User: The problem at this site is mixed chemistry. Greasy side chains on the target's helices need covering, yet charged and polar groups sit among them and lose water when a binder lands. The target is a STAS domain-containing protein from Marinomonas, and the binder is a 78-residue minibinder.

Target sequence: MEKSMSEMCHWKAPTTLTIYEVSELPDVLSDIATRGDAWSMDLADLSEIDSCGCQLLMLIRHAATLSAKSLEFINVDTALRQQLSLFGADTIFESALPQAESPKQMTI

Starting binder sequence: MSEEVVAKLLNKFRSWANAAKNGKPSEDEAEKLARGAVDILMQMANTTDDEEDKKMYKKFAKQFSNKKTRKAFIKFFS

Here is the predicted structure of the unmutated complex.
């Protein structure tokens, strides 16, 4: 099967991202560090998160940044945004590594 | 500031997650899990070049280490 070297990779969060779900997801961190050039992390189904799930999202972002990959979270609803704000994690949803960021939505 | 740093963090997180997965934690185990989470977050803070991320990781780690907020922050045993 022919494949481009530049690969957009996708990950979709489960409905609940808690201590039980984070224990089954370490593979996504390894994949981000080693595979693909860009990652889209789809949070459309995610409706319940705890501090462990938030730490996983931070680690996902951190791994992409250290590996020089672009990463964005998509389909982030207002309730989820508010929950992460309570955890002090407001900037998770900004694109990781500003090197290749599109400036169309950047404001203050 | 390389893949070696990422691999080390992944190993720590995997060990932490496996400990969390294997049962419902007692109060003593919840404290150990919180300290493990703090250790990982502080290593992330020490290995990022992004000042906003560094501040976020430290602020988040403070939630785990503050005994007044820790129980609410770690909801898996309350």
């Amino acid at each position: 099967m022919e494949k481009s070297m530049s690969e957009m990779c996708h990950w979709k969060a489960p409905t609940t991202l808690t201590i039980y779900e984070v224990s089954e997801l370490p593979d996504v961190l390894s994949d981000i560090a080693t595979r693909g050039d860009a990652w889209s992390m789809d949070l459309a189904d995610l409706s319940e998160i705890d501090s462990c799930g938030c730490q996983l999202l931070m680690l996902i972002r951190h791994a992409a940044t250290l590996s020089a990959k672009s990463l964005e979270f998509i389909n982030v609803d207002t309730a989820l945004r508010q929950q992460l704000s309570l955890f002090g994690a407001d900037t998770i949803f900004e694109s990781a590594l500003p090197q290749a960021e599109s400036p169309k939505q950047m404001t203050i | 500031m390389s893949e070696e740093v990422v691999a080390k963090l992944l190993n720590k997180f995997r060990s932490w997650a496996n400990a969390a997965k294997n049962g419902k934690p007692s109060e003593d185990e919840a404290e150990k899990l919180a300290r493990g989470a703090v250790d990982i977050l502080m290593q992330m803070a020490n290995t990022t070049d992004d000042e906003e991320d560094k501040k976020m990781y430290k602020k988040f780690a403070k939630q785990f280490s503050n005994k007044k907020t820790r129980k609410a922050f770690i909801k898996f045993f309350s």

Every structure and every verdict on binding here comes from computer models, not from experiments. The start is the first running best. What does the variant with two replacements, A34L in binder helix 2 and F73E in binder helix 5, do?

Advisor: It is a poorer predicted binder, so the start remains the running best. F73 packs on the target's S51 and F87, and its backbone hydrogen-bonds to S51. E73 keeps a hydrogen bond to S51 but loses the packing. A likely reason is that a charged side chain is a poor partner for the aromatic F87. Position 34 has no steady target contact before or after, so its part is unclear.

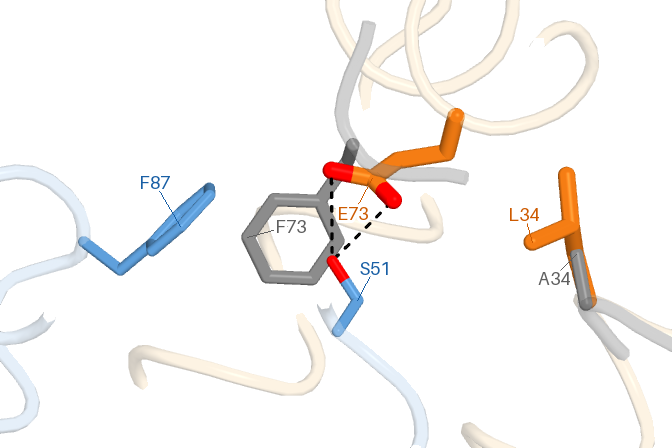
Close-up of F73E and A34L, with the old side chains in gray, the new ones in orange and target residues S51 and F87 in blue. Each close-up shows one of several predicted models, with close polar atoms joined by dashes; only those that persist from model to model count as bonds in the text.

User: Next, L10V in binder helix 1 together with D53K in binder helix 3, again on the start.

Advisor: This variant is a far poorer predicted binder, and neither replacement is kept. In the running best, L10 packs on the target's L29 and S30, while D53 forms a salt bridge with the target's R61. The model finds no reliable placement for the variant, so there are no new contacts to read. The charge reversal probably hurts, since K53 would face R61 with the same sign, but the shorter V10 arrives with it and the two effects can't be separated.

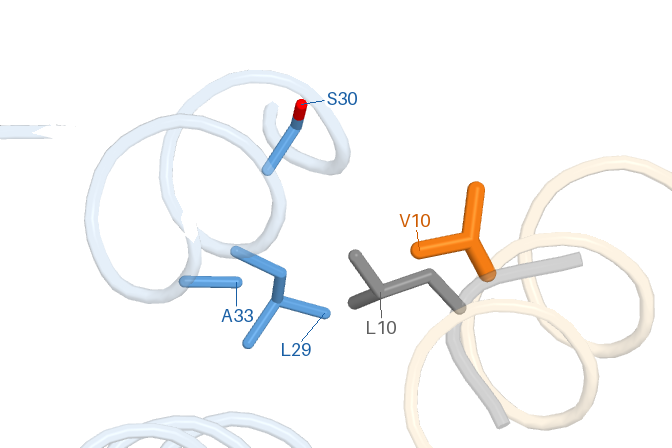
Close-up of L10V, with the variant laid onto the earlier design's pose and target residues L29, S30 and A33 drawn.

User: What about L9V and L10K, neighbors in binder helix 1, plus S26T in the loop that follows?

Advisor: That is a better predicted binder, and all three replacements carry forward into the running best. K10 gives up L10's packing on L29 and S30, but it packs on the target's P26 and forms a salt bridge with the target's D27. The new charge pair is a plausible source of the gain. The binder also shifts on the target: V5 leaves L66 for M106 and I108, and M1 now packs on A63. V9 has only slight contacts and T26 none that are steady, so the credit can't be divided with certainty.

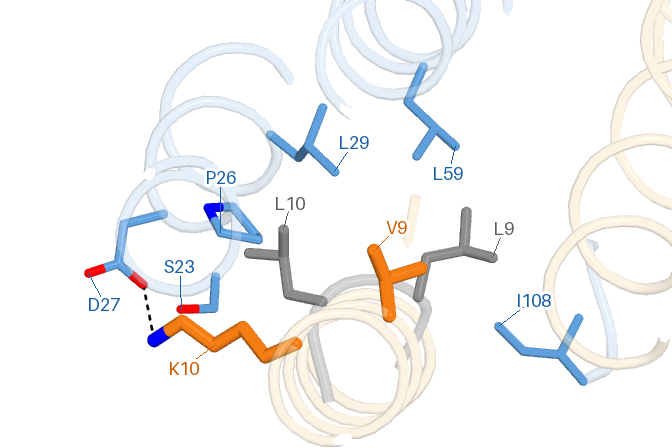
Close-up of L10K and L9V, with the old binder laid onto the new pose and target residues S23, P26, D27, L29, L59 and I108 drawn.

User: With V9, K10 and T26 in place, try two conservative swaps: V5I in helix 1 and M44L in helix 2.

Advisor: The result is a far poorer predicted binder, so V5 and M44 stay. V5 packs on the target's M106 and I108, whereas I5 holds no steady contact. M44 reaches M58, L59, H62 and M106, and L44 keeps only L59 and H62. The binder's K8 also loses its hydrogen bond to the backbone of I108. Similar greasiness evidently isn't enough here; the changed size and shape may be what loosens contact with the target's tail.

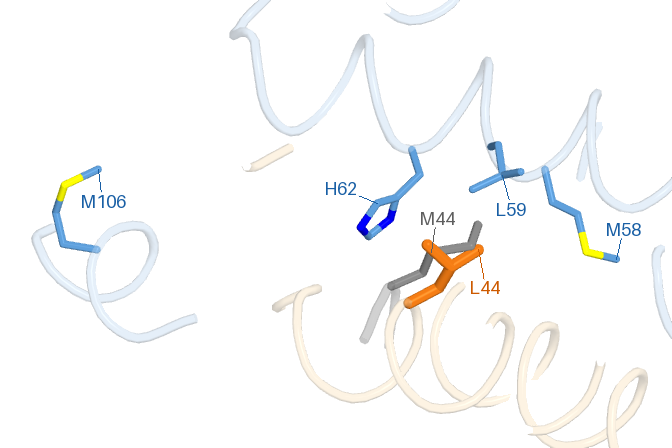
Close-up of M44L, with target residues M58, L59, H62 and M106 drawn.

User: Now K12E and A20G, both in helix 1, with F64K in helix 3.

Advisor: This one is a poorer predicted binder, and the running best is unchanged. A20 packs on the target's I19 and Y20, while G20 only grazes Y20, as expected when a side chain is removed. K64 gains a hydrogen bond to S51, where F64 had little contact, yet that doesn't rescue the design. K12 has only a slight contact with I108, and E12 has none that is steady. Which replacement costs most remains open.

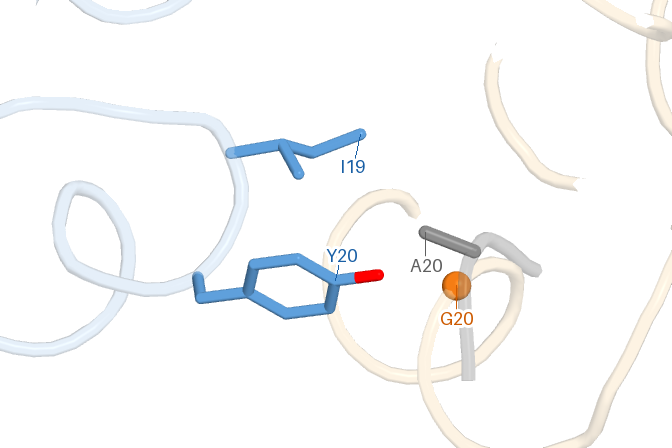
Close-up of A20G, with target residues I19 and Y20 drawn.

User: Consider D49H, in the loop before helix 3, and K59S, within helix 3.

Advisor: Again a poorer predicted binder, so D49 and K59 are retained. D49 packs on the target's Q99, hydrogen-bonds to it through its own backbone, and forms a salt bridge with K104. H49 holds none of these. Losing a negative charge opposite a lysine is a reasonable explanation. K59 packs on the target's G88, which the shorter S59 does not reach, so both positions lose contact at once.

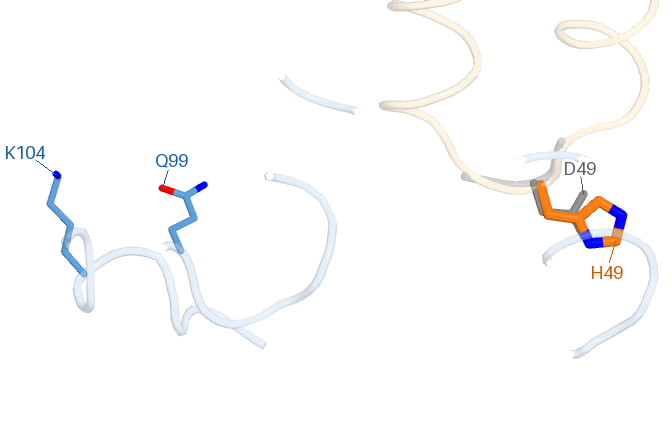
Close-up of D49H, with target residues Q99 and K104 drawn.

User: Then D53N in helix 3 with F76E in helix 5?

Advisor: The pair makes a poorer predicted binder and is dropped. N53 still hydrogen-bonds to the target's R61, and to T65 as well, but without a negative charge it can't keep D53's salt bridge. F76 has no steady contact in the running best. E76 gains hydrogen bonds to S51, but it also lies close to the target's D50, which has the same charge. That repulsion may offset the new bonds.

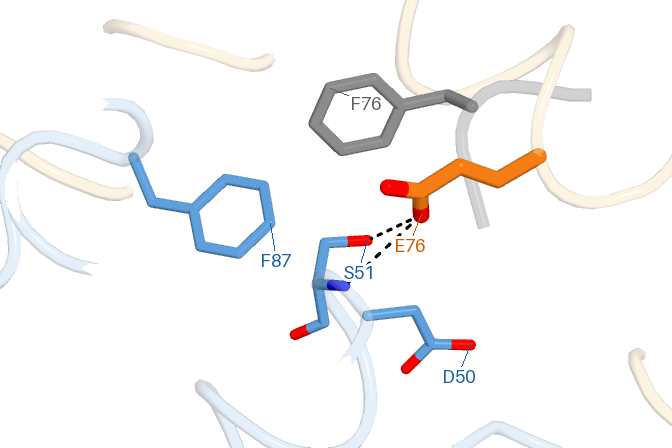
Close-up of F76E, with target residues D50, S51 and F87 drawn.

User: Suppose the charge at 53 is kept, as D53E, alongside A37S in helix 2 and F60K in helix 3.

Advisor: It's a far poorer predicted binder, and the running best stands. The variant has no dependable modelled placement, so only the old contacts can be discussed. F60 packs on five target residues: S51, C54, Q55, M58 and F87. Putting a charged lysine into that largely greasy pocket is the likeliest trouble. A37 hydrogen-bonds to Q55 through its backbone, and D53 pairs with R61; the effects of S37 and E53 are not isolated.

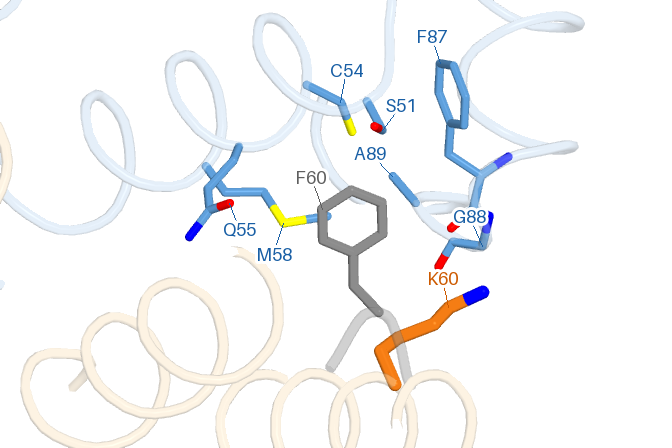
Close-up of F60K, with the variant laid onto the earlier design's pose and target residues S51, C54, Q55, M58, F87, G88 and A89 drawn.

User: How does A20M in helix 1 fare with Y57R in helix 3?

Advisor: As a far poorer predicted binder; neither replacement is kept. A20 packs on the target's I19 and Y20, and Y57 packs on M58 and H62. The modelled position of the variant is too uncertain to show what replaces those contacts. R57 would swap an aromatic ring for a positive charge in a region that already holds the target's R61, which may be unfavorable. M20 is much bulkier than alanine, but its own effect is unknown.

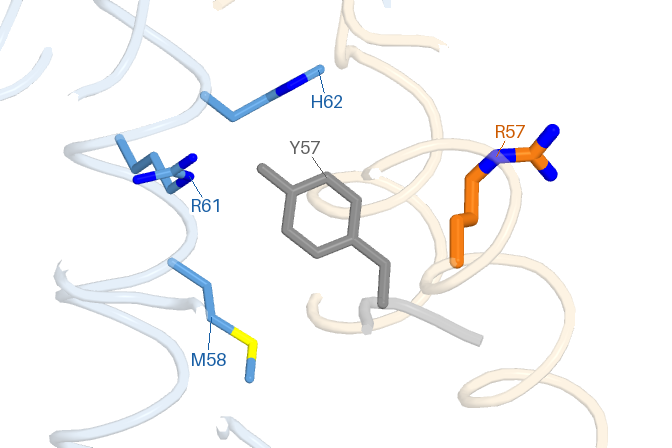
Close-up of Y57R, with the variant laid onto the earlier design's pose and target residues M58, R61 and H62 drawn.

User: Two tryptophans next: K21W in helix 1 and F77W in helix 5.

Advisor: They give a far poorer predicted binder, so K21 and F77 remain. W21 does gain packing on the target's I19 and Y20, but W77 loses the packing F77 had on I19. The whole binder shifts too, and V5 gives up M106 and I108 to return to L66. The bulk of the two indole rings may force that movement, though the contacts don't show which ring is responsible.

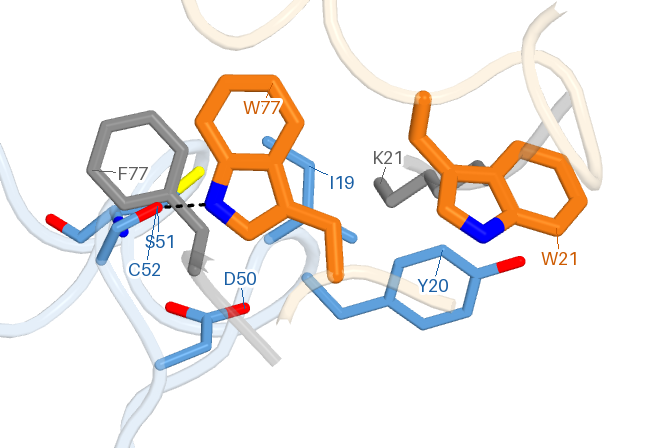
Close-up of K21W and F77W, with the old binder laid onto the new pose and target residues I19, Y20, D50, S51 and C52 drawn.

User: And a gentler change at 77, F77Y, together with Q63R in helix 3?

Advisor: Here is a far better predicted binder, and both replacements join the running best. Y77 keeps F77's packing on I19 and adds S51 and C52, with backbone-to-backbone hydrogen bonds to those two and a further hydrogen bond to Q55. R63 hydrogen-bonds to S51 and packs on F87, which Q63 only grazed. Tyrosine keeps the aromatic ring and adds a polar hydroxyl, which fits a spot that is part greasy, part polar. Since the two came together, their shares are unknown.

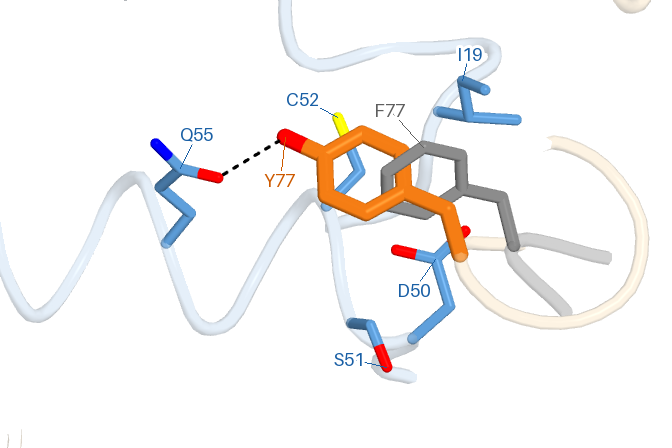
Close-up of F77Y, with target residues I19, D50, S51, C52 and Q55 drawn.

User: From that new running best, take K10D in helix 1, T48V in the loop after helix 2, and M56L in helix 3.

Advisor: The outcome is a far poorer predicted binder, and K10, T48 and M56 stay. D10 loses the packing on P26 and the salt bridge with the target's D27, as expected when one acid faces another. L56 keeps M56's contacts with M58, A89 and I92, and V48 even gains packing on H62 and L66. The binder shifts as well, so the charge reversal is the leading suspect rather than a proven cause.

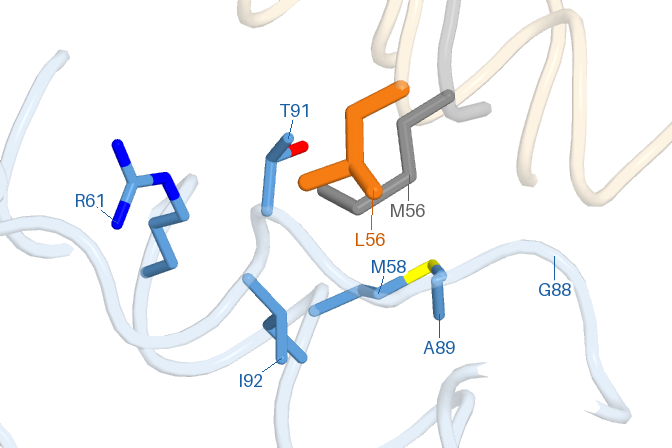
Close-up of M56L, with target residues M58, R61, G88, A89, T91 and I92 drawn.

User: What if F13V in helix 1, M44T in helix 2 and D53E in helix 3 are combined?

Advisor: That combination is a far poorer predicted binder and goes no further. F13 packs on six target residues, V22, S23, P26, C52, L56 and L59, and M44 covers M58, L59, H62 and M106. Valine and threonine are both smaller, so lost greasy coverage is a sensible inference. The model gives no trustworthy new placement to confirm it, and E53 is again untested on its own.

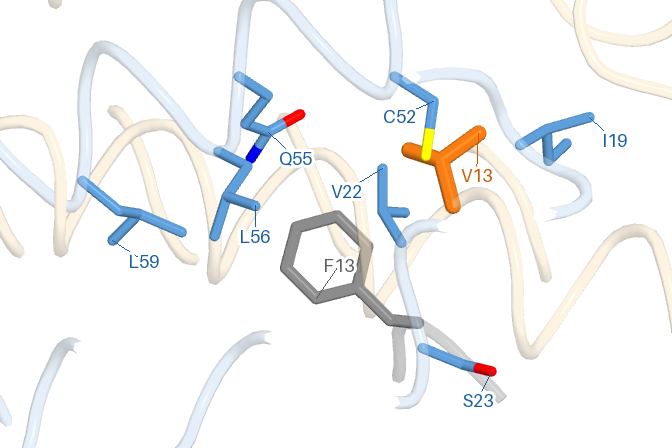
Close-up of F13V, with the variant laid onto the earlier design's pose and target residues I19, V22, S23, C52, Q55, L56 and L59 drawn.

User: Try making three positions greasier: K10M in helix 1, with Y57W and R63F in helix 3.

Advisor: The variant is a far poorer predicted binder, leaving the running best as it was. M10 can't form K10's salt bridge with D27, and F63 has no side-chain group to replace R63's hydrogen bond to S51. Those losses may explain much of the result. W57 keeps an aromatic ring where Y57 packs on M58 and H62, but with no firm modelled placement its effect can't be judged.

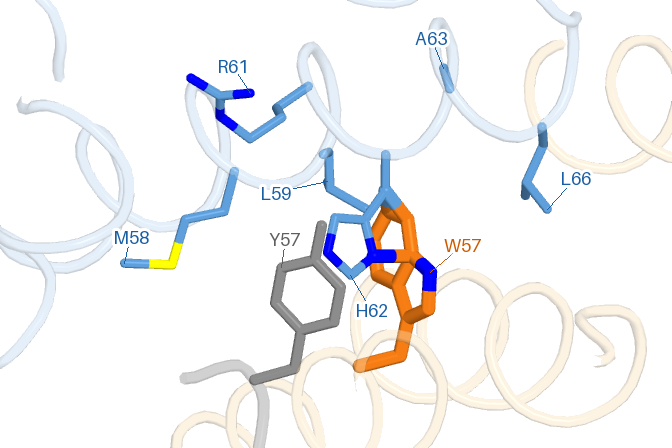
Close-up of Y57W, with target residues M58, L59, R61, H62, A63 and L66 drawn.

User: Now Q43N in helix 2 and D53I in helix 3.

Advisor: Both are rejected: the design is a far poorer predicted binder. Q43 packs on the target's M106 and T107 and hydrogen-bonds to T107, including its backbone. N43 has the same amide on a shorter side chain, so it may not reach as well. I53 can't carry the charge that pairs D53 with R61. No reliable new contacts are available to weigh one loss against the other.

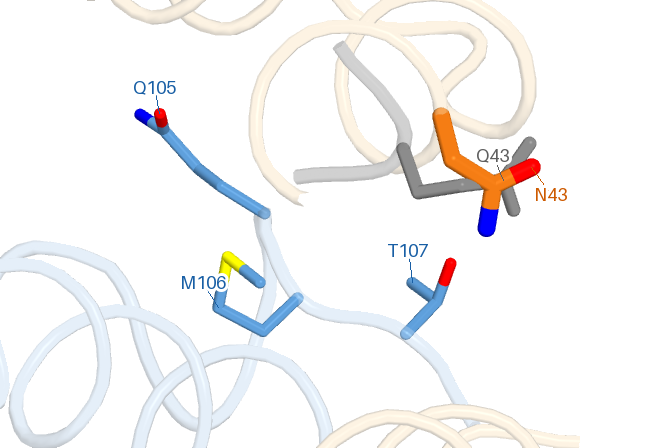
Close-up of Q43N, with target residues Q105, M106 and T107 drawn.

User: Position 5 once more, this time V5L, with F64I in helix 3?

Advisor: Once more a far poorer predicted binder, so V5 and F64 stay. L5 loses M106 and I108 and only grazes H62, and K8's hydrogen bond to the backbone of I108 disappears as well. Both larger residues tried at 5 lose the same packing, which suggests a size limit, though each had a companion replacement. Position 64 contributes little contact in either form.

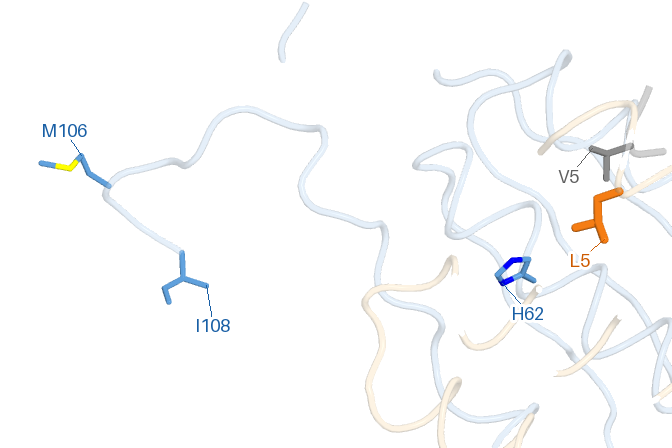
Close-up of V5L, with target residues H62, M106 and I108 drawn.

User: Which design is the overall best, and what does it carry?

Advisor: It is the running best from the F77Y and Q63R variant, a far better predicted binder than the start. It differs from the start by L9V, L10K, S26T, Q63R and F77Y.

Final binder sequence: MSEEVVAKVKNKFRSWANAAKNGKPTEDEAEKLARGAVDILMQMANTTDDEEDKKMYKKFAKRFSNKKTRKAFIKFYS

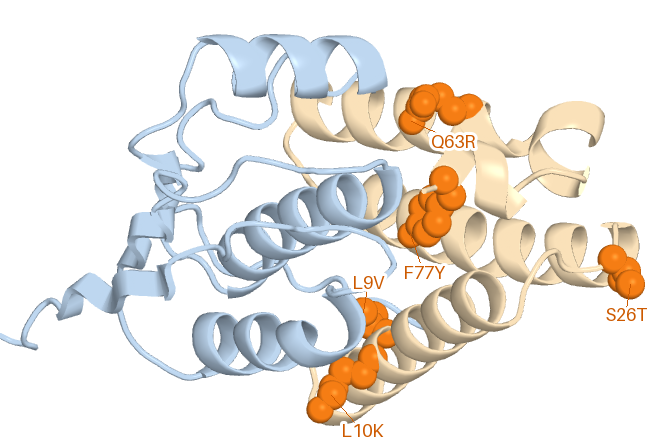
The whole final complex, with the target in pale blue, the binder in pale orange and the side chains that differ from the start as orange spheres.

User: So what does this target want from a binder?

Advisor: The predictions favor greasy cover with well-placed charges around it. In the binder, F13 and F60 fill the largest greasy patches, and M44 and Y57 extend that cover over M58 and H62; every replacement tried at these four accompanies a poorer prediction. V5 should stay small enough to pack on M106 and I108, near K8 and Q43, which hold the target's tail by hydrogen bonds.

Charge should oppose charge: K10 faces the target's D27, D49 faces K104, and D53 faces R61. No replacement at 53 helped, not even glutamate, though each was tested in company. At the S51 edge, Y77 and R63 combine packing with hydrogen bonds, whereas tryptophan at 77 accompanied a loss of contact.

The things to avoid are like charges near D27, R61 or D50, a charge in F60's pocket, and trading packing for a lone hydrogen bond, as F73E does. A20 is best left alone, since both glycine and methionine came with poorer predictions. Because replacements were always grouped, these are well-supported leanings, not isolated effects.